# Tuning an antibody Fv against a DUF4258 domain-containing protein

The target was a DUF4258 domain-containing protein, possibly just one domain of it.

Target sequence: MPRLTKHSITRLEQRCGVSKKNAPTVAKRAFKRGITHAETHGNLHRFLDTLYLSQKKGTNMRIYGNAVYVFKEDVLITVINIPKNLMEDVKELKKMKGIS

Starting Fv: VH: EVQLVESGGGLVQPGGSLRLSCAASGFTVKPDYAHWVRQAPGKGLEWVARIRLQSGRTNYADSVKGRFTISADTSKNTAYLQMNSLRAEDTAVYYCARDTYSKYYDYIAYWGQGTLVTVSS VL: DIQMTQSPSSLSASVGDRVTITCRASQDIYAAVAWYQQKPGKAPKLLIYSAKSLQSGVPSRFSGSGSGTDFTLTISSLQPEDFATYYCQQDWSNKYTFGQGTKVEIK

A model of the two together, with the target as the first chain:
Amino acid sequence: MPRLTKHSITRLEQRCGVSKKNAPTVAKRAFKRGITHAETHGNLHRFLDTLYLSQKKGTNMRIYGNAVYVFKEDVLITVINIPKNLMEDVKELKKMKGIS
Amino acid sequence: EVQLVESGGGLVQPGGSLRLSCAASGFTVKPDYAHWVRQAPGKGLEWVARIRLQSGRTNYADSVKGRFTISADTSKNTAYLQMNSLRAEDTAVYYCARDTYSKYYDYIAYWGQGTLVTVSS
Amino acid sequence: DIQMTQSPSSLSASVGDRVTITCRASQDIYAAVAWYQQKPGKAPKLLIYSAKSLQSGVPSRFSGSGSGTDFTLTISSLQPEDFATYYCQQDWSNKYTFGQGTKVEIK
């Protein structure tokens, strides 16, 4: 089960509308079911490459819902909004993987 | 060898219609998108439209939106551009293009020879 | 829409010169830039993709740099076959745009 920081709980509420009460459940789902960096293509992959390089340390990312969940091992570090121009790509990728 | 062959260009009056075709062959891995790009005589390149071959999702330049329709028949490896309500400023060489396929990225790498569309009275 | 402002619009250079062409995006486009070469009567040819990556079969005298909003195509030693028009193109948005082109002529 992923652990959460104070920062990531705040970001989940601010950026995803996820209550503090629900944050652990959503983080667990993102960790287990989210789309990985390696599963992405095109500009979505390019966006994730840029995020990865900006972290300067090995992290792993999951696309879940409409956001990027950034983990270090099993700790949710932050949640980042996906640029609007990429949201059609996210919707198509979710359908291909059977994720709503 | 990848080949893209456009057809259907010609002379047409303002307000008229024309349909362009682009037959593709020689791909070992199918690209994600088909594109149309045009170039008015003596002018630069202008992207016109794309279609995602797997989903049919389309995008258009504002200059042609509502007048042009891109489509594809993947069983024939052919893309089309239906051009309606043509105007003089639509006069151009029309290139079909395809991206290359890679595991992670798309970029336009393959181009046809172009077909001339002239819109004139 | 994302505008790509290319400069200069034309230049004259001698064989062996180092040539630089710049392209500025109206917003952050990360590395979603390609560069094309076009000779008269021919279709464009891809040179550089993802801002810095050299397309297969393109001579190593061509290079790309930049990220974000400012991008450069460099020809380190201009050759006779390099006289052409060069275009940058963004593929970040779902509505692609080209720069207006740079014509490179022999002096």

The site comprised a helical stretch from Asn43 to Thr50, the loop before it (Thr40 to Gly42) with nearby Ala38, and a second, acidic helical stretch from Asn85 to Glu92. Numbering is sequential along each chain; antibody residues are marked heavy or light, and unmarked residues are the target's.

No design was made or tested, so all structures and outcomes are predictions. Each round mutated the current lead, initially the starting Fv, and was compared with it.

## Round 1

Following heavy Tyr101→Asp/light Trp92→Ile, predicted binding was greatly reduced. Heavy Tyr101 had rested against His41. Light Trp92 had lain against Asn43, Phe47, Pro83 and Asn85, its backbone hydrogen-bonding to both asparagines. The variant could not be placed reliably, and either lost aromatic ring might have been responsible.

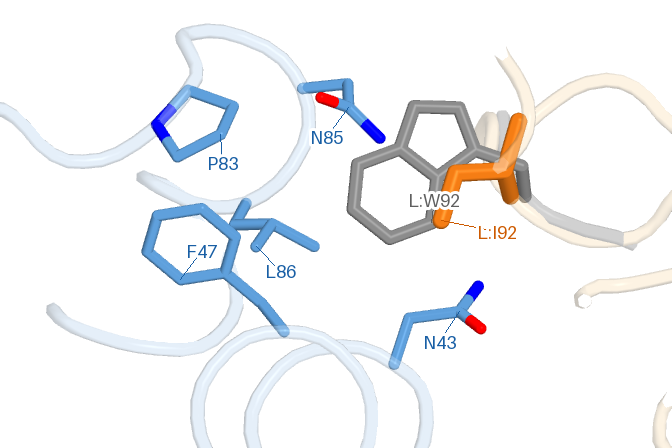
Light Trp92→Ile, overlaid on the lead's pose near Asn43, Phe47 and Asn85, with the old side chain gray, the new one orange and target residues blue. Dashes in these pictures mark polar contacts in a single prediction; only those that persist from model to model count as bonds in the text.

## Round 2

The heavy Gln54→Phe mutant was expected to bind much as the current lead did. Neither side chain made lasting contact with the target from this CDR-H2 position, and the mutation was not kept.

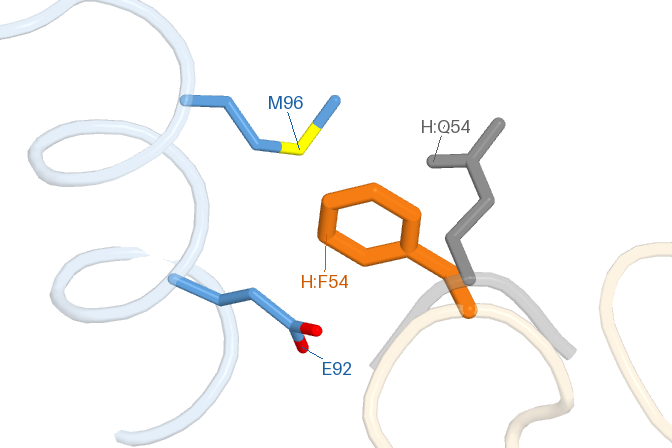
Heavy Gln54→Phe, shown with Glu92 and Met96.

## Round 3

The light Tyr30→His/Asp91→Pro variant bound far worse in the model, with no dependable pose. Light Tyr30 had touched Thr50, while light Asp91 had formed a salt bridge with Arg46 and a backbone hydrogen bond to Asn43. Proline removes the charge and constrains the backbone, a plausible but unisolated cause.

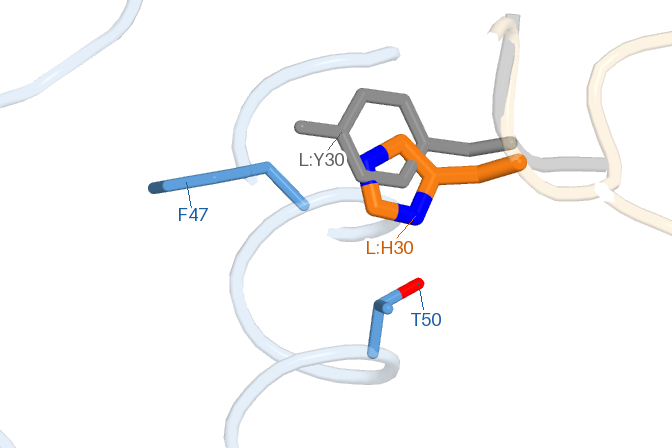
Light Tyr30→His, overlaid on the lead's pose near Phe47 and Thr50.

## Round 4

Following heavy Pro31→Leu/Tyr104→Lys, computed binding was enhanced, and this became the current lead. Heavy position 31 made no steady contact either way. In CDR-H3, heavy Lys104 gave up the tyrosine's contact with Ala38, kept the His45 contact and the backbone-to-backbone hydrogen bond with Gly42, and added a backbone hydrogen bond to His41. A flexible side chain may have suited this loop, though the two mutations were never separated.

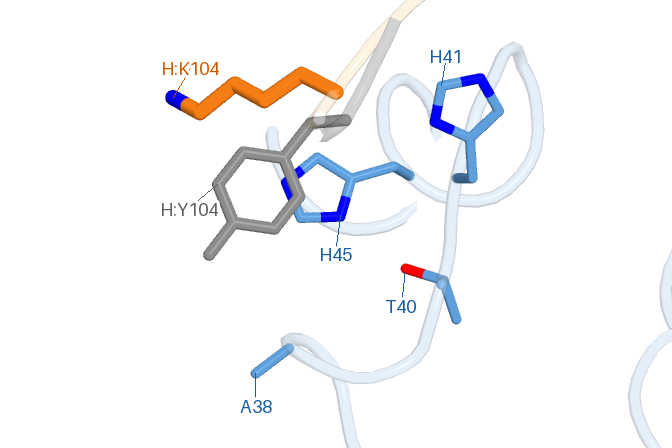
Heavy Tyr104→Lys, shown with Ala38, His41 and His45.

## Round 5

The heavy Tyr101→Gly/light Ala31→Trp/light Ser50→Thr mutant was predicted to bind less avidly than the current lead. Light Trp31 reached Thr50 and Leu53, but light Thr50 lost the serine's hydrogen bond to Arg46. Heavy Gly101, Lys104 and Asp106 also lost their interactions with His41. The new hydrophobic contact apparently could not compensate.

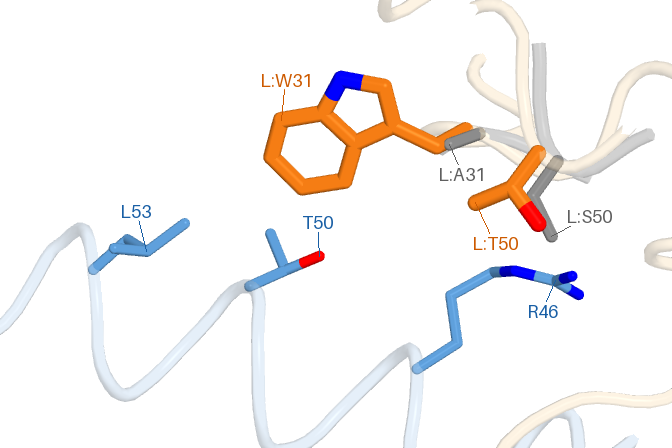
Light Ala31→Trp/Ser50→Thr, shown with the target's Arg46, Thr50 and Leu53.

## Round 6

The heavy Ser102→Ala/heavy Asp106→Asn/light Ala32→Asp variant was modelled to bind far worse, and its position was uncertain. Heavy Ser102 had grazed His41, heavy Asp106 had hydrogen-bonded to it, and light Ala32 had sat against Arg46. Aspartate beside arginine looks attractive, but may have lacked room; any of the mutations could have contributed.

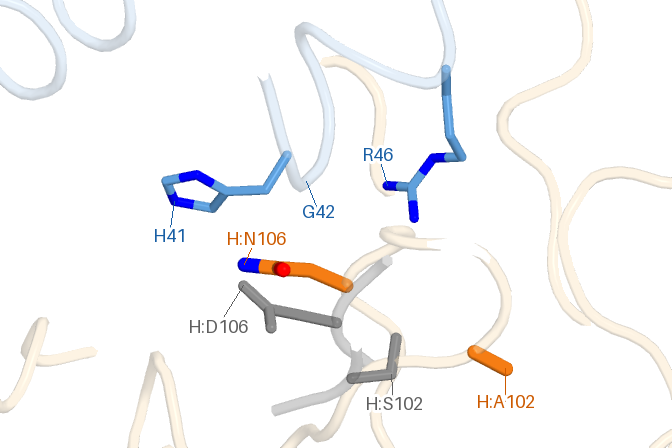
Heavy Asp106→Asn/Ser102→Ala, shown with His41, Gly42 and Arg46.

## Round 7

After heavy Tyr105→His/light Ser50→Gln/light Asn94→Ser, predicted binding fell sharply, leaving no trustworthy pose. Heavy Tyr105 had lain along His45 and Arg46 and hydrogen-bonded to Asp49, a span that histidine may be too short to cover. Light Ser50 had bonded to Arg46 and light Asn94 to the Asn85 backbone, so blame could not be assigned.

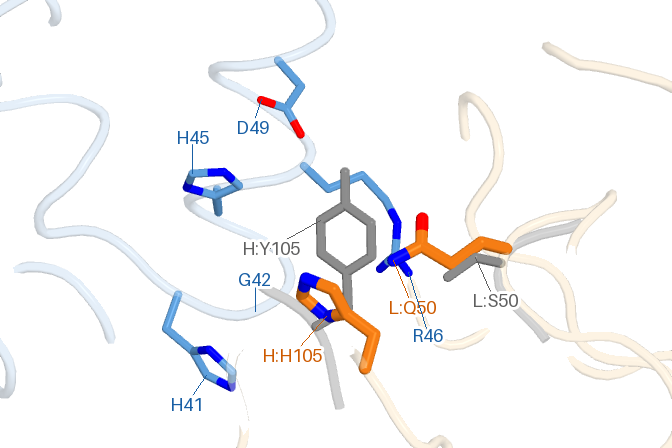
Heavy Tyr105→His/light Ser50→Gln, overlaid on the lead's pose near His45, Arg46 and Asp49.

## Round 8

The heavy Arg57→Tyr/light Ser50→Tyr mutant was expected to bind much less avidly, and no reliable complex emerged. Heavy Arg57 had contacted Glu88 and formed salt bridges with Asp89 and Glu92, which a neutral tyrosine cannot do. The tyrosine replacing light Ser50 may also have crowded Arg46.

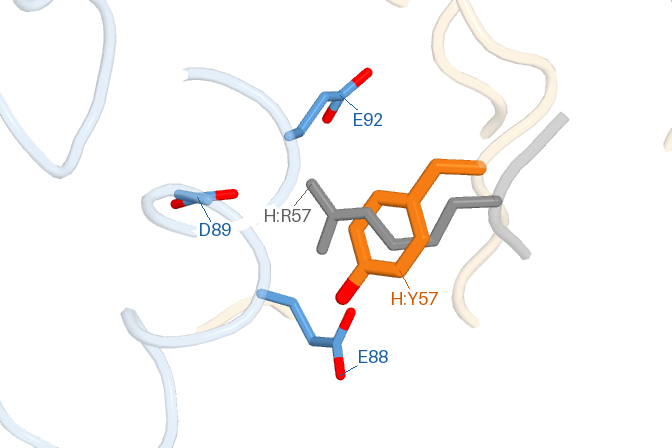
Heavy Arg57→Tyr, shown with Glu88, Asp89 and Glu92.

## Round 9

The heavy Tyr101→Phe/light Ala31→Ser variant bound about as well in the model and was not adopted. Heavy Phe101 preserved the contact with His41, suggesting that the tyrosine hydroxyl was dispensable. Light Ser31 turned a glancing contact with Arg46 into a hydrogen bond, without evident net benefit.

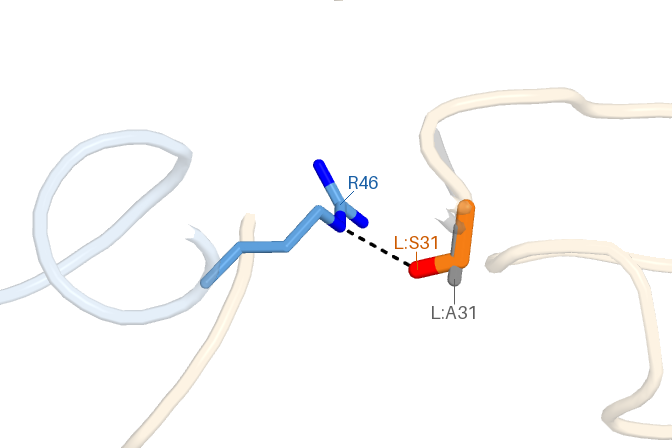
Light Ala31→Ser, shown with Arg46.

## Round 10

Following light Trp92→Val, computed binding was greatly reduced and the pose became unreliable. This single CDR-L3 mutation isolated the tryptophan, which had spanned Asn43, Phe47, Pro83, Asn85 and Leu86. A small branched side chain probably cannot bridge the two helical stretches, which would also fit the isoleucine of round 1.

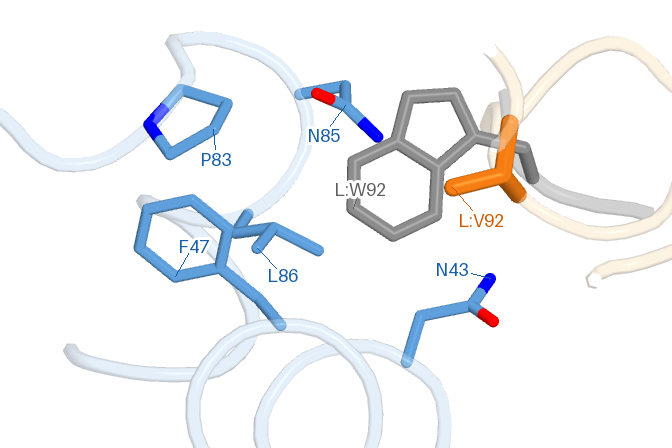
Light Trp92→Val, overlaid on the lead's pose near Asn43, Phe47, Asn85 and Leu86.

## Round 11

The heavy Tyr33→Asp/light Asn94→Phe mutant was predicted to bind far less avidly. Heavy Tyr33 had brushed Asp89 and light Asn94 had hydrogen-bonded to the Asn85 backbone; neither replacement held a contact. Heavy Lys104 and Asp106 also let go of His41. Repulsion from the acidic helix and the lost hydrogen bond were both plausible causes.

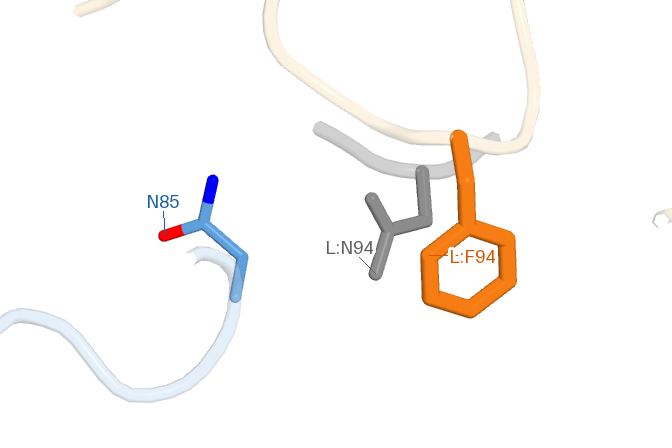
Light Asn94→Phe, shown with Asn85.

## Round 12

The light Tyr30→Leu variant bound better in the model and became the current lead. In CDR-L1, the tyrosine had by now been contacting Phe47 and Thr50; leucine lay against Arg46 and Phe47 instead. Elsewhere, heavy Lys104 gained a salt bridge with Asp49, and light Asn94 a hydrogen bond to Glu88. The smaller hydrophobic side chain may have let the whole Fv settle more snugly.

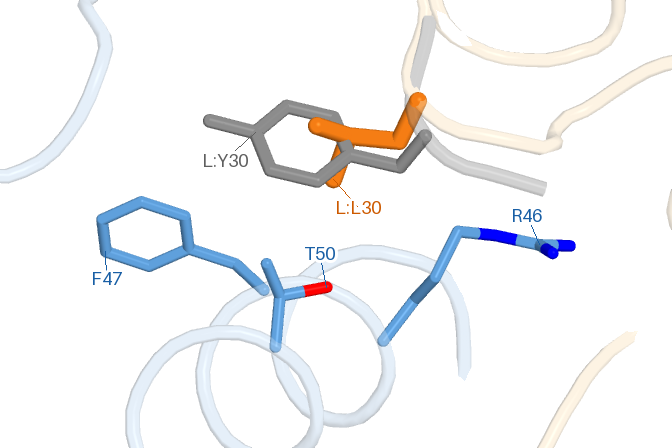
Light Tyr30→Leu, shown with Arg46, Phe47 and Thr50.

## Round 13

Following heavy Tyr105→Trp/light Leu30→Pro, predicted binding dropped steeply. Heavy Trp105 touched Gly42 and Arg46 but lost His45 and the hydrogen bond to Asp49. Light Pro30 left Phe47 and only skimmed Arg46 and Thr50. The salt bridge from heavy Lys104 to Asp49 and light Trp92's contact with Pro83 also vanished. Both replacements seemed to fit this helix poorly.

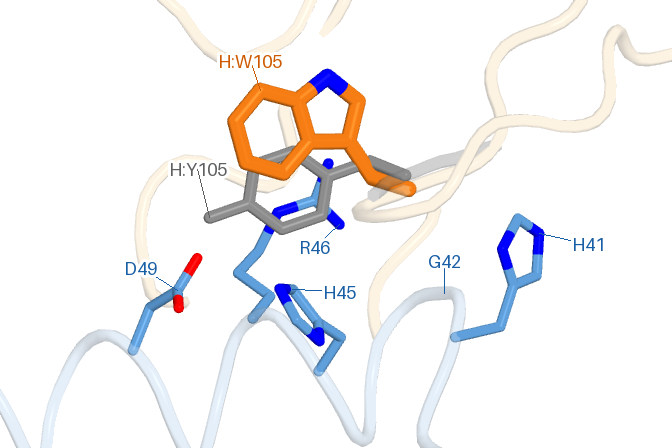
Heavy Tyr105→Trp, shown with Gly42, His45, Arg46 and Asp49.

## Round 14

The heavy Tyr105→Lys/heavy Asp106→Asn/light Ala32→Leu mutant was expected to bind much less avidly and had no well-defined pose. The original residues had engaged His41, His45, Arg46 and Asp49. Lysine lacks tyrosine's flat ring and might repel Arg46, while leucine might crowd it. As in round 6, heavy Asp106 and light Ala32 changed together, leaving their roles unresolved.

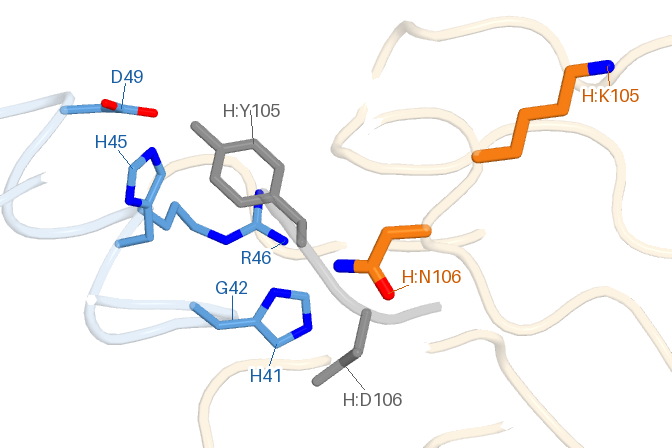
Heavy Asp106→Asn/Tyr105→Lys, overlaid on the lead's pose near His41, His45, Arg46 and Asp49.

## Round 15

The heavy Leu53→Ala/heavy Ser102→Tyr/light Ala31→Gly variant was computed to bind better and was kept. Heavy position 53 made no steady contact before or after. Backbone hydrogen bonds from heavy position 102 to His41 and from light position 31 to Arg46 disappeared. Heavy Lys104 traded its Asp49 salt bridge for a hydrogen bond to the Ala38 backbone, and heavy Asp106 left His41. These contacts did not explain the gain.

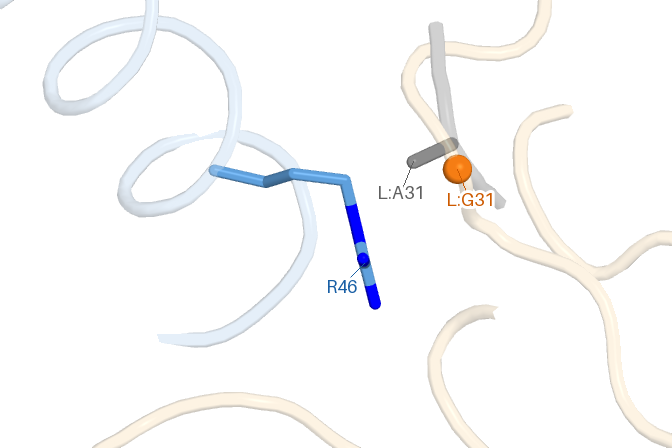
Light Ala31→Gly, shown with Arg46.

## What the predictions favor

The best design carried heavy Pro31→Leu/Leu53→Ala/Ser102→Tyr/Tyr104→Lys and light Tyr30→Leu/Ala31→Gly. It was predicted to bind far better than the starting Fv, with a confidently modelled interface.

Final Fv: VH: EVQLVESGGGLVQPGGSLRLSCAASGFTVKLDYAHWVRQAPGKGLEWVARIRAQSGRTNYADSVKGRFTISADTSKNTAYLQMNSLRAEDTAVYYCARDTYYKKYDYIAYWGQGTLVTVSS VL: DIQMTQSPSSLSASVGDRVTITCRASQDILGAVAWYQQKPGKAPKLLIYSAKSLQSGVPSRFSGSGSGTDFTLTISSLQPEDFATYYCQQDWSNKYTFGQGTKVEIK

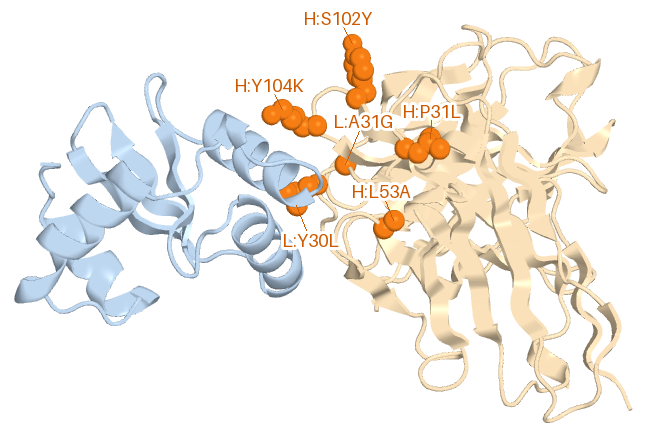
The final complex, with the target pale blue, the Fv pale orange and side chains that differ from the start as orange spheres.

The clearest preferences, each isolated by a single mutation, were for a broad tryptophan at light 92, between Asn43 and Asn85, and for leucine over tyrosine at light 30, against Arg46 and Phe47.

On less direct evidence, the predictions favor tyrosine at heavy 105, covering His45 and Arg46 while bonding to Asp49, and small residues beside Arg46, namely light Ala32 and the hydrogen-bonding light Ser50. Heavy Lys104 and light Asp91 supplied backbone bonds to Gly42 and Asn43, respectively. The acidic helix was matched by positive heavy Arg52 and Arg57 and by polar heavy Ser55, heavy Asn59 and light Asn94. Steady contact with His41 appeared optional, since the best design lacked it.

Above all, the predictions argue against small branched residues at light 92. More tentatively, they discourage proline at light 30 or 91, larger residues at light 32 or 50, replacing heavy Tyr105, and removing positive or adding negative charge opposite Glu88, Asp89 and Glu92.